Antibody Fv variants against ApaG

Target, the bacterial protein ApaG (residues unprefixed): MAADHEYSATTRSIMVAVRPFYVDDQSSPEDGQFVFAYRIRIENHGDETVQLRARHWRIIDGLGRLQEVRGAGVVGEQPVLAPGESFEYTSGAPLTTPSGIMGGSYQMESAGGETFEVQIPTFSLDSPHATHTIN

Starting Fv (heavy chain H: and light chain L:, each numbered sequentially): VH: EVQLVQSGAEVKKPGESLKISCKGSGYTLTFYFIGWVRQMPGKGLEWMGIIFMGNSDTRYSPSFQGQVTISADKSITTAYLQWSSLKASDTAMYYCARILWYFDRLKTHWGQGTLVTVSS VL: DIVMTQTPLSSPVTLGQPASISCRSSQSLLYGDGVHDLYWLQQRPGQPPRLLIYEVDNRDSGVPDRFSGSGAGTDFTLKISRVEAEDVGVYYCMQIQNLLFTFGGGTKVEIK

Modelled complex:
Amino acid sequence: MAADHEYSATTRSIMVAVRPFYVDDQSSPEDGQFVFAYRIRIENHGDETVQLRARHWRIIDGLGRLQEVRGAGVVGEQPVLAPGESFEYTSGAPLTTPSGIMGGSYQMESAGGETFEVQIPTFSLDSPHATHTIN
Amino acid sequence: EVQLVQSGAEVKKPGESLKISCKGSGYTLTFYFIGWVRQMPGKGLEWMGIIFMGNSDTRYSPSFQGQVTISADKSITTAYLQWSSLKASDTAMYYCARILWYFDRLKTHWGQGTLVTVSS
Amino acid sequence: DIVMTQTPLSSPVTLGQPASISCRSSQSLLYGDGVHDLYWLQQRPGQPPRLLIYEVDNRDSGVPDRFSGSGAGTDFTLKISRVEAEDVGVYYCMQIQNLLFTFGGGTKVEIK
Repeated sequence: MAADHEYSATTRSIMVAVRPFYVDDQSSPEDGQFVFAYRIRIENHGDETVQLRARHWRIIDGLGRLQEVRGAGVVGEQPVLAPGESFEYTSGAPLTTPSGIMGGSYQMESAGGETFEVQIPTFSLDSPHATHTIN
Repeated sequence: EVQLVQSGAEVKKPGESLKISCKGSGYTLTFYFIGWVRQMPGKGLEWMGIIFMGNSDTRYSPSFQGQVTISADKSITTAYLQWSSLKASDTAMYYCARILWYFDRLKTHWGQGTLVTVSS
Repeated sequence: DIVMTQTPLSSPVTLGQPASISCRSSQSLLYGDGVHDLYWLQQRPGQPPRLLIYEVDNRDSGVPDRFSGSGAGTDFTLKISRVEAEDVGVYYCMQIQNLLFTFGGGTKVEIK
């Protein structure tokens, strides 16, 4: 089965699952354009309502170049997750290499006003155009 | 580059129905939104609402809730803006915009606009 | 709903001179770690809008460095360091919280 892999991590009972995939019809390998997408699911398994306030991404491309992205919310939202609730979204990852690695964190706010970071699992971005060097 | 092509200009009378379209090209995945913006003659931009192309989830600006219908046909990557009964005050330019996030950063692509004229 | 208020309504500028556009939101746009939910659009005459600045001070791809954004909380500014003929148009501030976008009223930049 050629299904995309799901990665997960849990921080303070907040689970983050990521399913990355390559977007062939939005990519142009001849022009060095490799578009990936990642579907995120965030689940609150804790006892307290939390709100996602910000995200921080670290992206490493196939040449080892680091890019960092910070921003408010996700996809225009700051989801509020009561115990047992979840939120799901999809975002894109355009690279100039046929592979890369992503990871990062969300900043959450608890009902009591405490802020804390929730880890996003590190995941690979893999395309059929990747060339793997074995040394 | 993504292309958004809107349907042509419309001249209508009050009370008539209308459905205008916004067609995207160069992609098959539907992990993006299409938003609709009204610009009345000589006026600024007004957000009307947004639809997620993946599942047709729709969110309207309060001023436009119940005034228009936003819909999509993802099999042809097309979003629609629809009135059941036009008013003269609906005379405006209507833009569609593709809304998506690269690394959760906002990206937008805009259609050329559809001029709608409603007069008796 | 977050109300966005822009000033001035019109900014006639001599070619090569700076322009400054203000935007005020009805509530703070600050989100964690100093990030603000504030965007700027440019609409040239007869054209659709385009994204100019994202998250206060980051230029979108292809935007010249004469455009800069600043601000925090409820008060934000777009500056054009040296206005060129191609900069004529209307500029809008925008916020996108909860996918309920709201725009400022617009500021027309024109050459006098």

All structures and outcomes were predicted by computation, not measured in experiments.

Round 1. The changes were H:D104V + L:G32Q + L:I96R. H:D104 had hydrogen-bonded to target Y38, W57, Y89 and S91 and formed a salt bridge with R55. L:G32 had grazed R53, A54 and Q107, and L:I96 had rested on G76. Predicted binding went down from the start. No reliable complex emerged. Losing the aspartate's polar network was a plausible cause, though the changes were not separated.

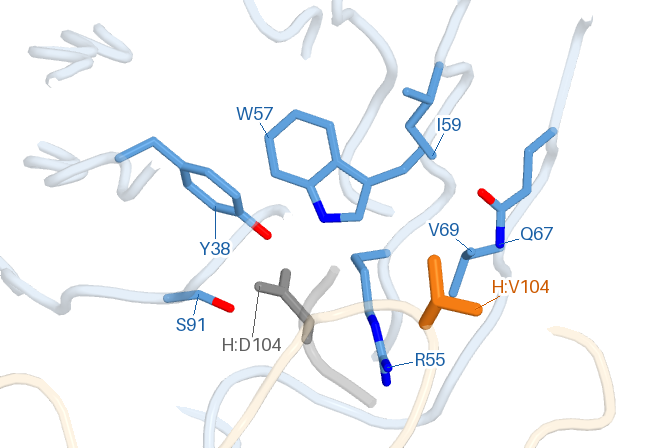
H:D104V laid onto the starting pose near Y38, R55, W57 and S91, with the old side chain gray, the new one orange and target residues blue. Each close-up shows one of several predicted models, with close polar atoms joined by dashes; the description keeps to bonds found in a majority of the models.

Round 2. H:F31W + H:F103G replaced two rings: H:F31 had touched T90, and H:F103 had nestled among I59, V69, A93, P94 and M102. Once both changes were in the sequence, computed affinity was lower. The binder could not be placed with confidence, probably because glycine left that hydrophobic patch uncovered.

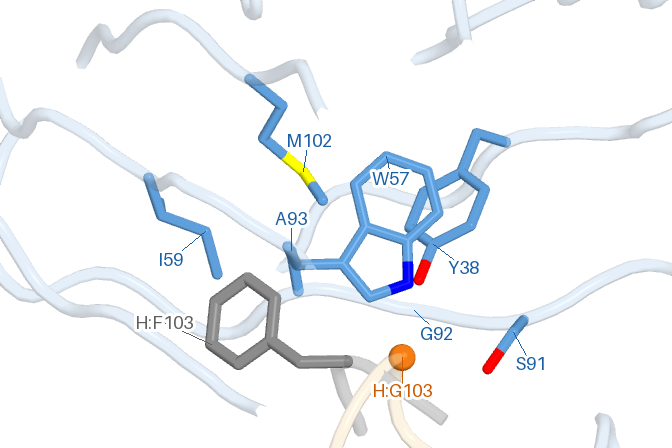
H:F103G near I59, A93 and M102.

Round 3. L:I96L altered a CDR-L3 residue lying against G76. Adding it made modelled binding tighter, and this became the best design so far. Leucine also lay against G76, so the contacts did not explain the gain.

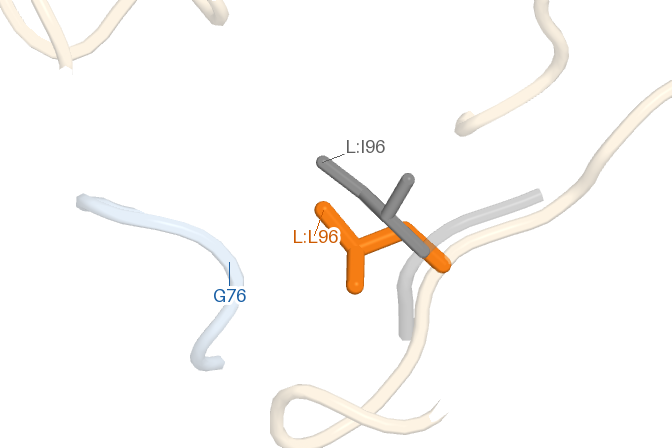
L:I96L beside G76.

Round 4. Next came H:F31W + H:G54E. H:F31 in CDR-H1 had touched F21, A37 and T90, while H:G54 in CDR-H2 had no lasting contact. All told, the variant was predicted to bind more strongly, and both changes were kept alongside L:I96L. Tryptophan covered A37, T90, S91 and G92, and glutamate formed a salt bridge with R39. The broader ring, the new charge pair or both may have helped.

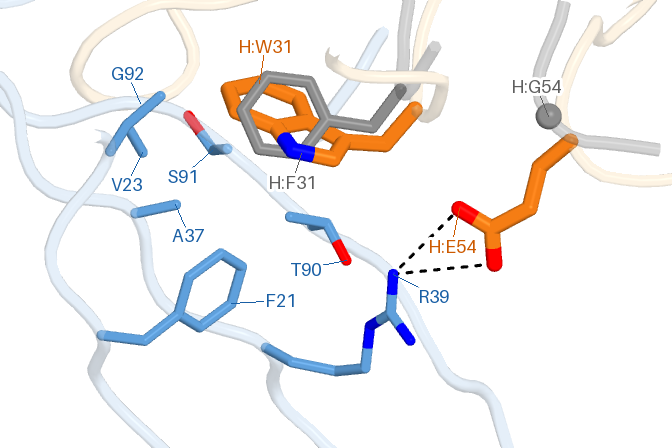
H:F31W + H:G54E near A37, R39, T90, S91 and G92.

Round 5. The changes were H:Y102I + H:F103N + L:V35F. H:Y102 had leaned on G92 and P94, H:F103 on its hydrophobic patch, and L:V35 on R70, G71 and A72. The computed result was a large loss of binding relative to the best design so far. Isoleucine retained only P94, while L:F35 kept valine's partners. Asparagine held a backbone bond to G92 but packed against I59 alone, suggesting that it was too small and polar for the patch.

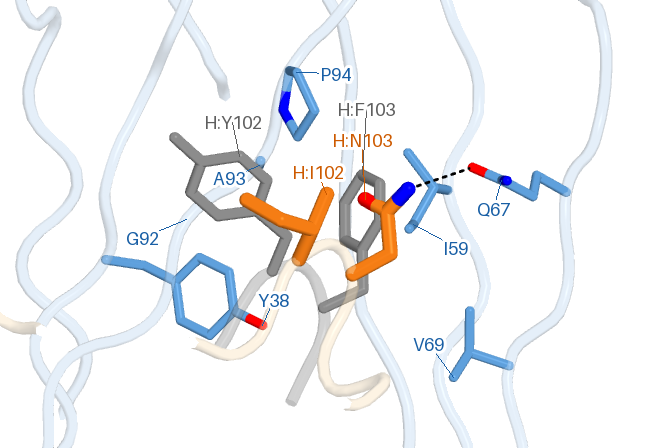
H:Y102I + H:F103N near I59, V69, G92, A93 and P94.

Round 6. L:D37S altered a CDR-L1 residue with no consistent target contact. When assessed, it fell far short of the best design so far in predicted binding. There was no dependable pose to explain why. The aspartate may have supported the binder's own loop structure.

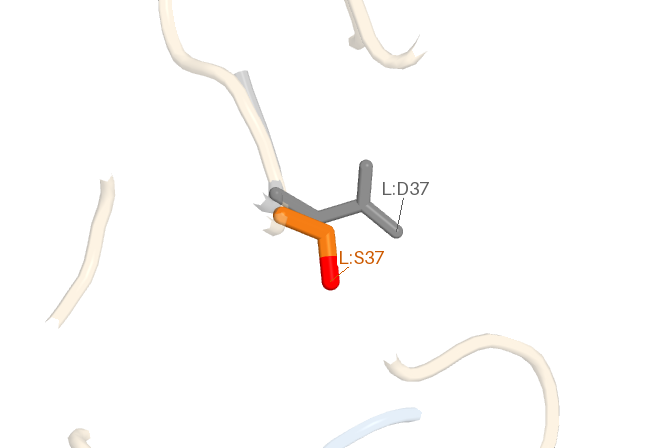
L:D37S, with no target residue close enough to draw.

Round 7. L:Q97D replaced a CDR-L3 glutamine that had only brushed G76. Modelled binding stayed about level, and the change was not kept. Aspartate skimmed G76 and Q78, so both side chains probably sat too far toward the edge to matter much.

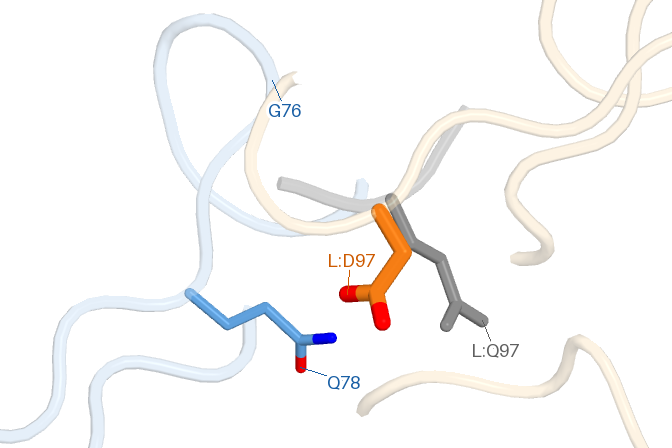
L:Q97D near G76 and Q78.

Round 8. H:G26H + H:W31A both fell in CDR-H1. The glycine's backbone had hydrogen-bonded to target Q26, and the tryptophan had spanned A37 and T90 to G92. With the pair in place, expected affinity was lower. Histidine lost the bond and merely grazed D25, while alanine reached only T90. Either loss could have loosened the loop's hold.

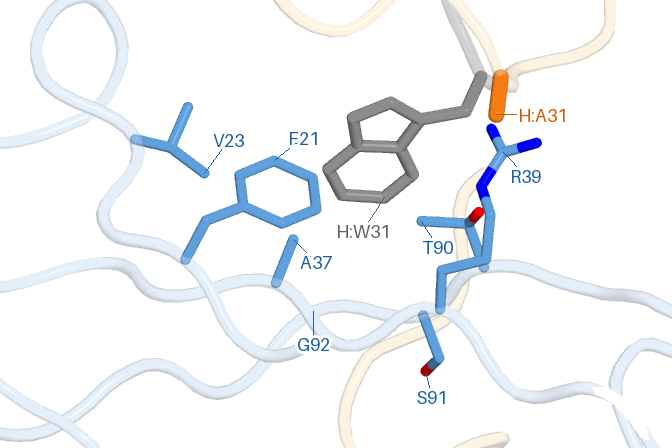
H:W31A near A37, T90, S91 and G92.

Round 9. This variant carried H:R105Q + L:Y31K + L:V35F. H:R105 had touched V69 near the likewise positive R55. L:Y31 had lain against A72 and Q78, hydrogen-bonding to the latter, and L:V35 against R70 to A72. Adding the three made little difference to predicted binding, and none was kept. Each new residue packed against the same partners. Relief of charge repulsion may have offset the loss of the Q78 bond and of the H:D104 salt bridge to R55.

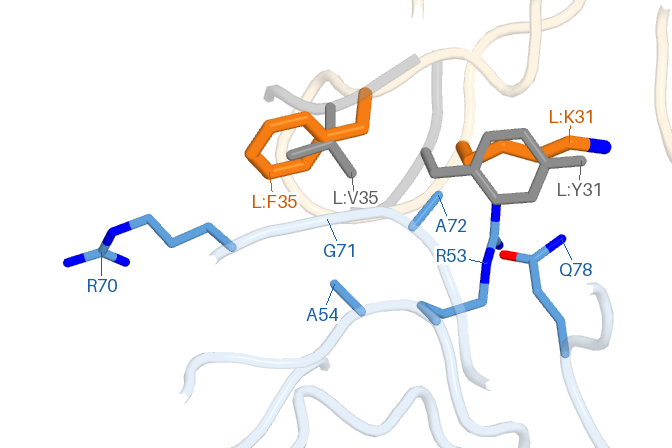
L:Y31K + L:V35F near R70, G71, A72 and Q78.

Round 10. H:R105D reversed the charge of the CDR-H3 arginine beside V69 and R55. Overall, the variant was computed to bind more weakly. The new aspartate paired with R55 but gave up V69, and H:D104 lost its own salt bridge to R55. The neighbouring aspartates may therefore have competed for one partner.

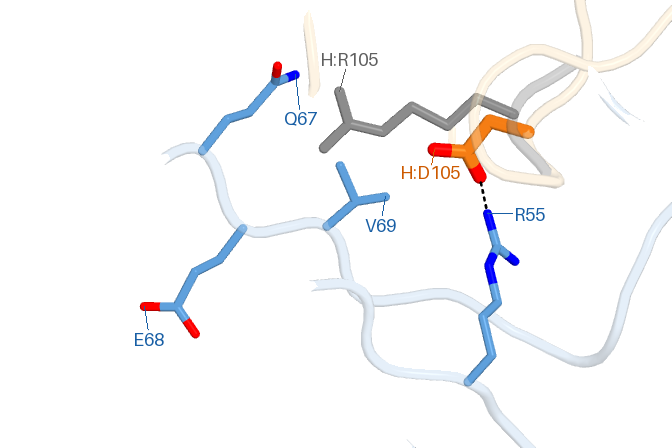
H:R105D near R55, Q67, E68 and V69.

Round 11. H:T28F replaced a CDR-H1 threonine that had sat against D25 and hydrogen-bonded to it through both backbone and side chain. The result was a large predicted loss of binding against the best design so far. Phenylalanine found no stable contact, and H:W31 lost A37 and G92. A bulky ring with no hydroxyl probably suited the acidic D25 poorly and displaced the loop.

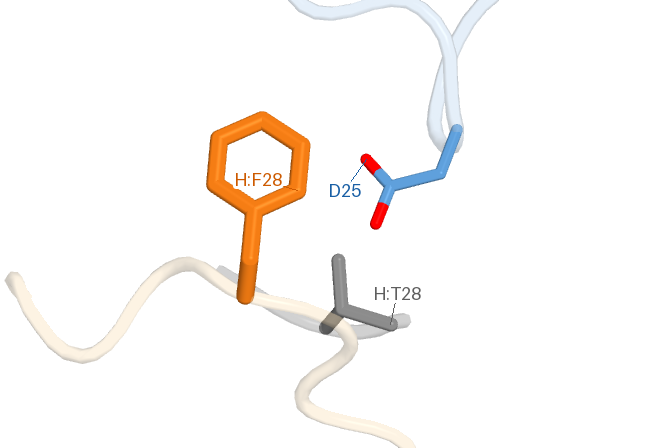
H:T28F beside D25.

Round 12. H:W31F + H:F103N changed the tryptophan over A37 and T90 to G92, and the phenylalanine among I59, V69, A93, P94 and M102. In modelled binding, the variant underperformed the best design so far by a wide margin. No trustworthy complex was obtained. As in rounds 2 and 5, removal of the H:F103 ring was a likely contributor, though not an isolated one.

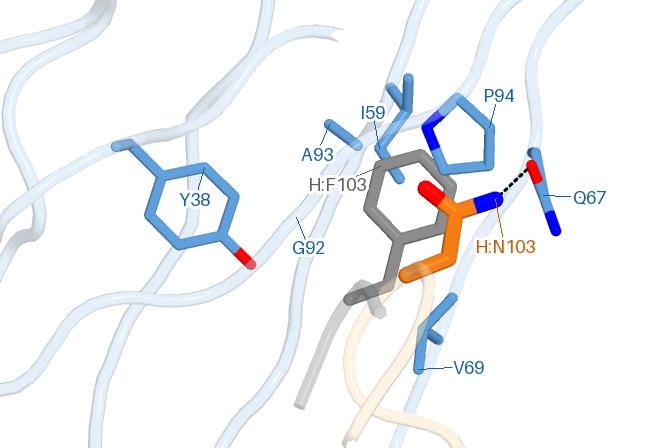
H:F103N near I59, V69, A93 and P94.

Round 13. H:Y102I + H:R105Q altered the CDR-H3 tyrosine on G92 and P94 and the arginine on V69 near R55. Predicted binding went down. Both replacements kept their packing partners and the like-charge pairing vanished, so the contacts offered no clear cause. Since H:R105Q had been tolerated in round 9's combination, loss of the tyrosine's flat surface was a tentative explanation.

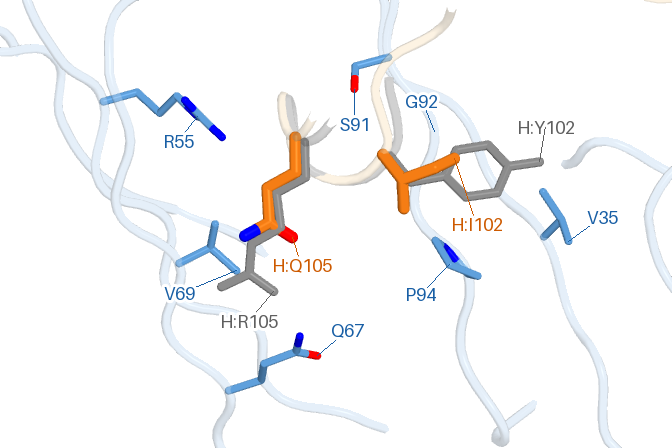
H:Y102I + H:R105Q near R55, V69, G92 and P94.

Round 14. The changes were H:F52Y + H:R105D + L:L96I. H:F52 in CDR-H2 had no persistent target contact, H:R105 had touched V69 near R55, and L:L96 had rested on G76. Once all three were in the sequence, predicted affinity was higher, and they were kept. H:Y52 still made no steady contact, and L:I96 only brushed G76. H:D105 again took over the R55 salt bridge, but this time H:D104 gained W57 packing and a backbone bond to V75. Because H:R105D alone had fared worse, and leucine had earlier beaten L:I96, the gain may have come from an indirect effect of H:F52Y or from the combination reseating CDR-H3.

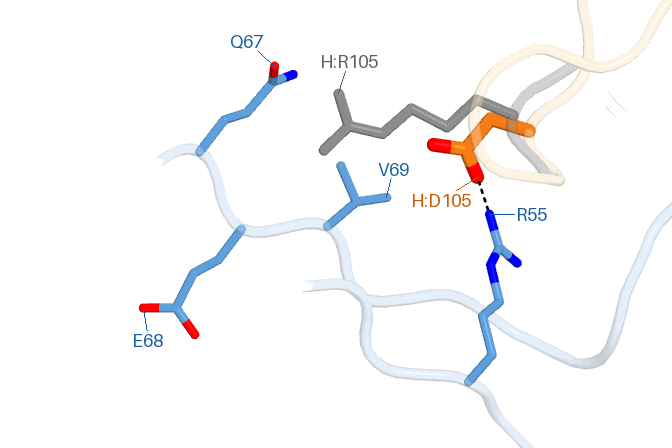
H:R105D with target R55, Q67, E68 and V69.

The best design overall came from round 14 and was predicted to bind far better than the start. It carried H:F31W + H:F52Y + H:G54E + H:R105D, with L:I96 restored.

Final sequence: VH: EVQLVQSGAEVKKPGESLKISCKGSGYTLTWYFIGWVRQMPGKGLEWMGIIYMENSDTRYSPSFQGQVTISADKSITTAYLQWSSLKASDTAMYYCARILWYFDDLKTHWGQGTLVTVSS VL: DIVMTQTPLSSPVTLGQPASISCRSSQSLLYGDGVHDLYWLQQRPGQPPRLLIYEVDNRDSGVPDRFSGSGAGTDFTLKISRVEAEDVGVYYCMQIQNLLFTFGGGTKVEIK

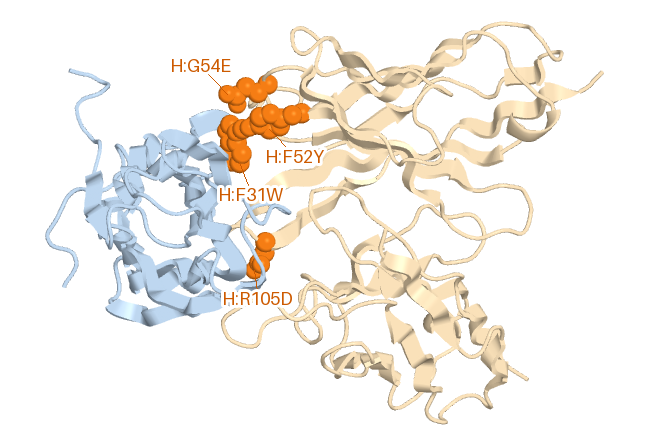
The whole final complex, with the target pale blue, the binder pale orange and side chains that differ from the start as orange spheres.

Against ApaG, the predictions favored an interface centred on CDR-H3. H:W101 and H:F103 made backbone bonds to G92, the H:F103 ring covered the hydrophobic patch around I59 and M102, and aromatic H:Y102 lay on P94. The H:D104 carboxylate bonded to Y38, W57, Y89 and S91. Around this core, the best design had a small hydroxyl-bearing H:T28 for D25, a broad H:W31 ring over T90, and complementary charges: H:E54 with R39, H:R59 with E77, L:D33 with R70, and L:E55 with R55. H:D105 also paired with R55 but was favored only in combination.

Replacements at L:Q97, and at L:Y31 and L:V35 within one combination, were tolerated. The predictions disfavored variants with a small or polar residue in place of H:F103, a hydrophobic one in place of H:D104, or a bulky ring in place of H:T28. They also strongly disfavored serine in place of L:D37, so lacking a target contact did not make a residue free to change.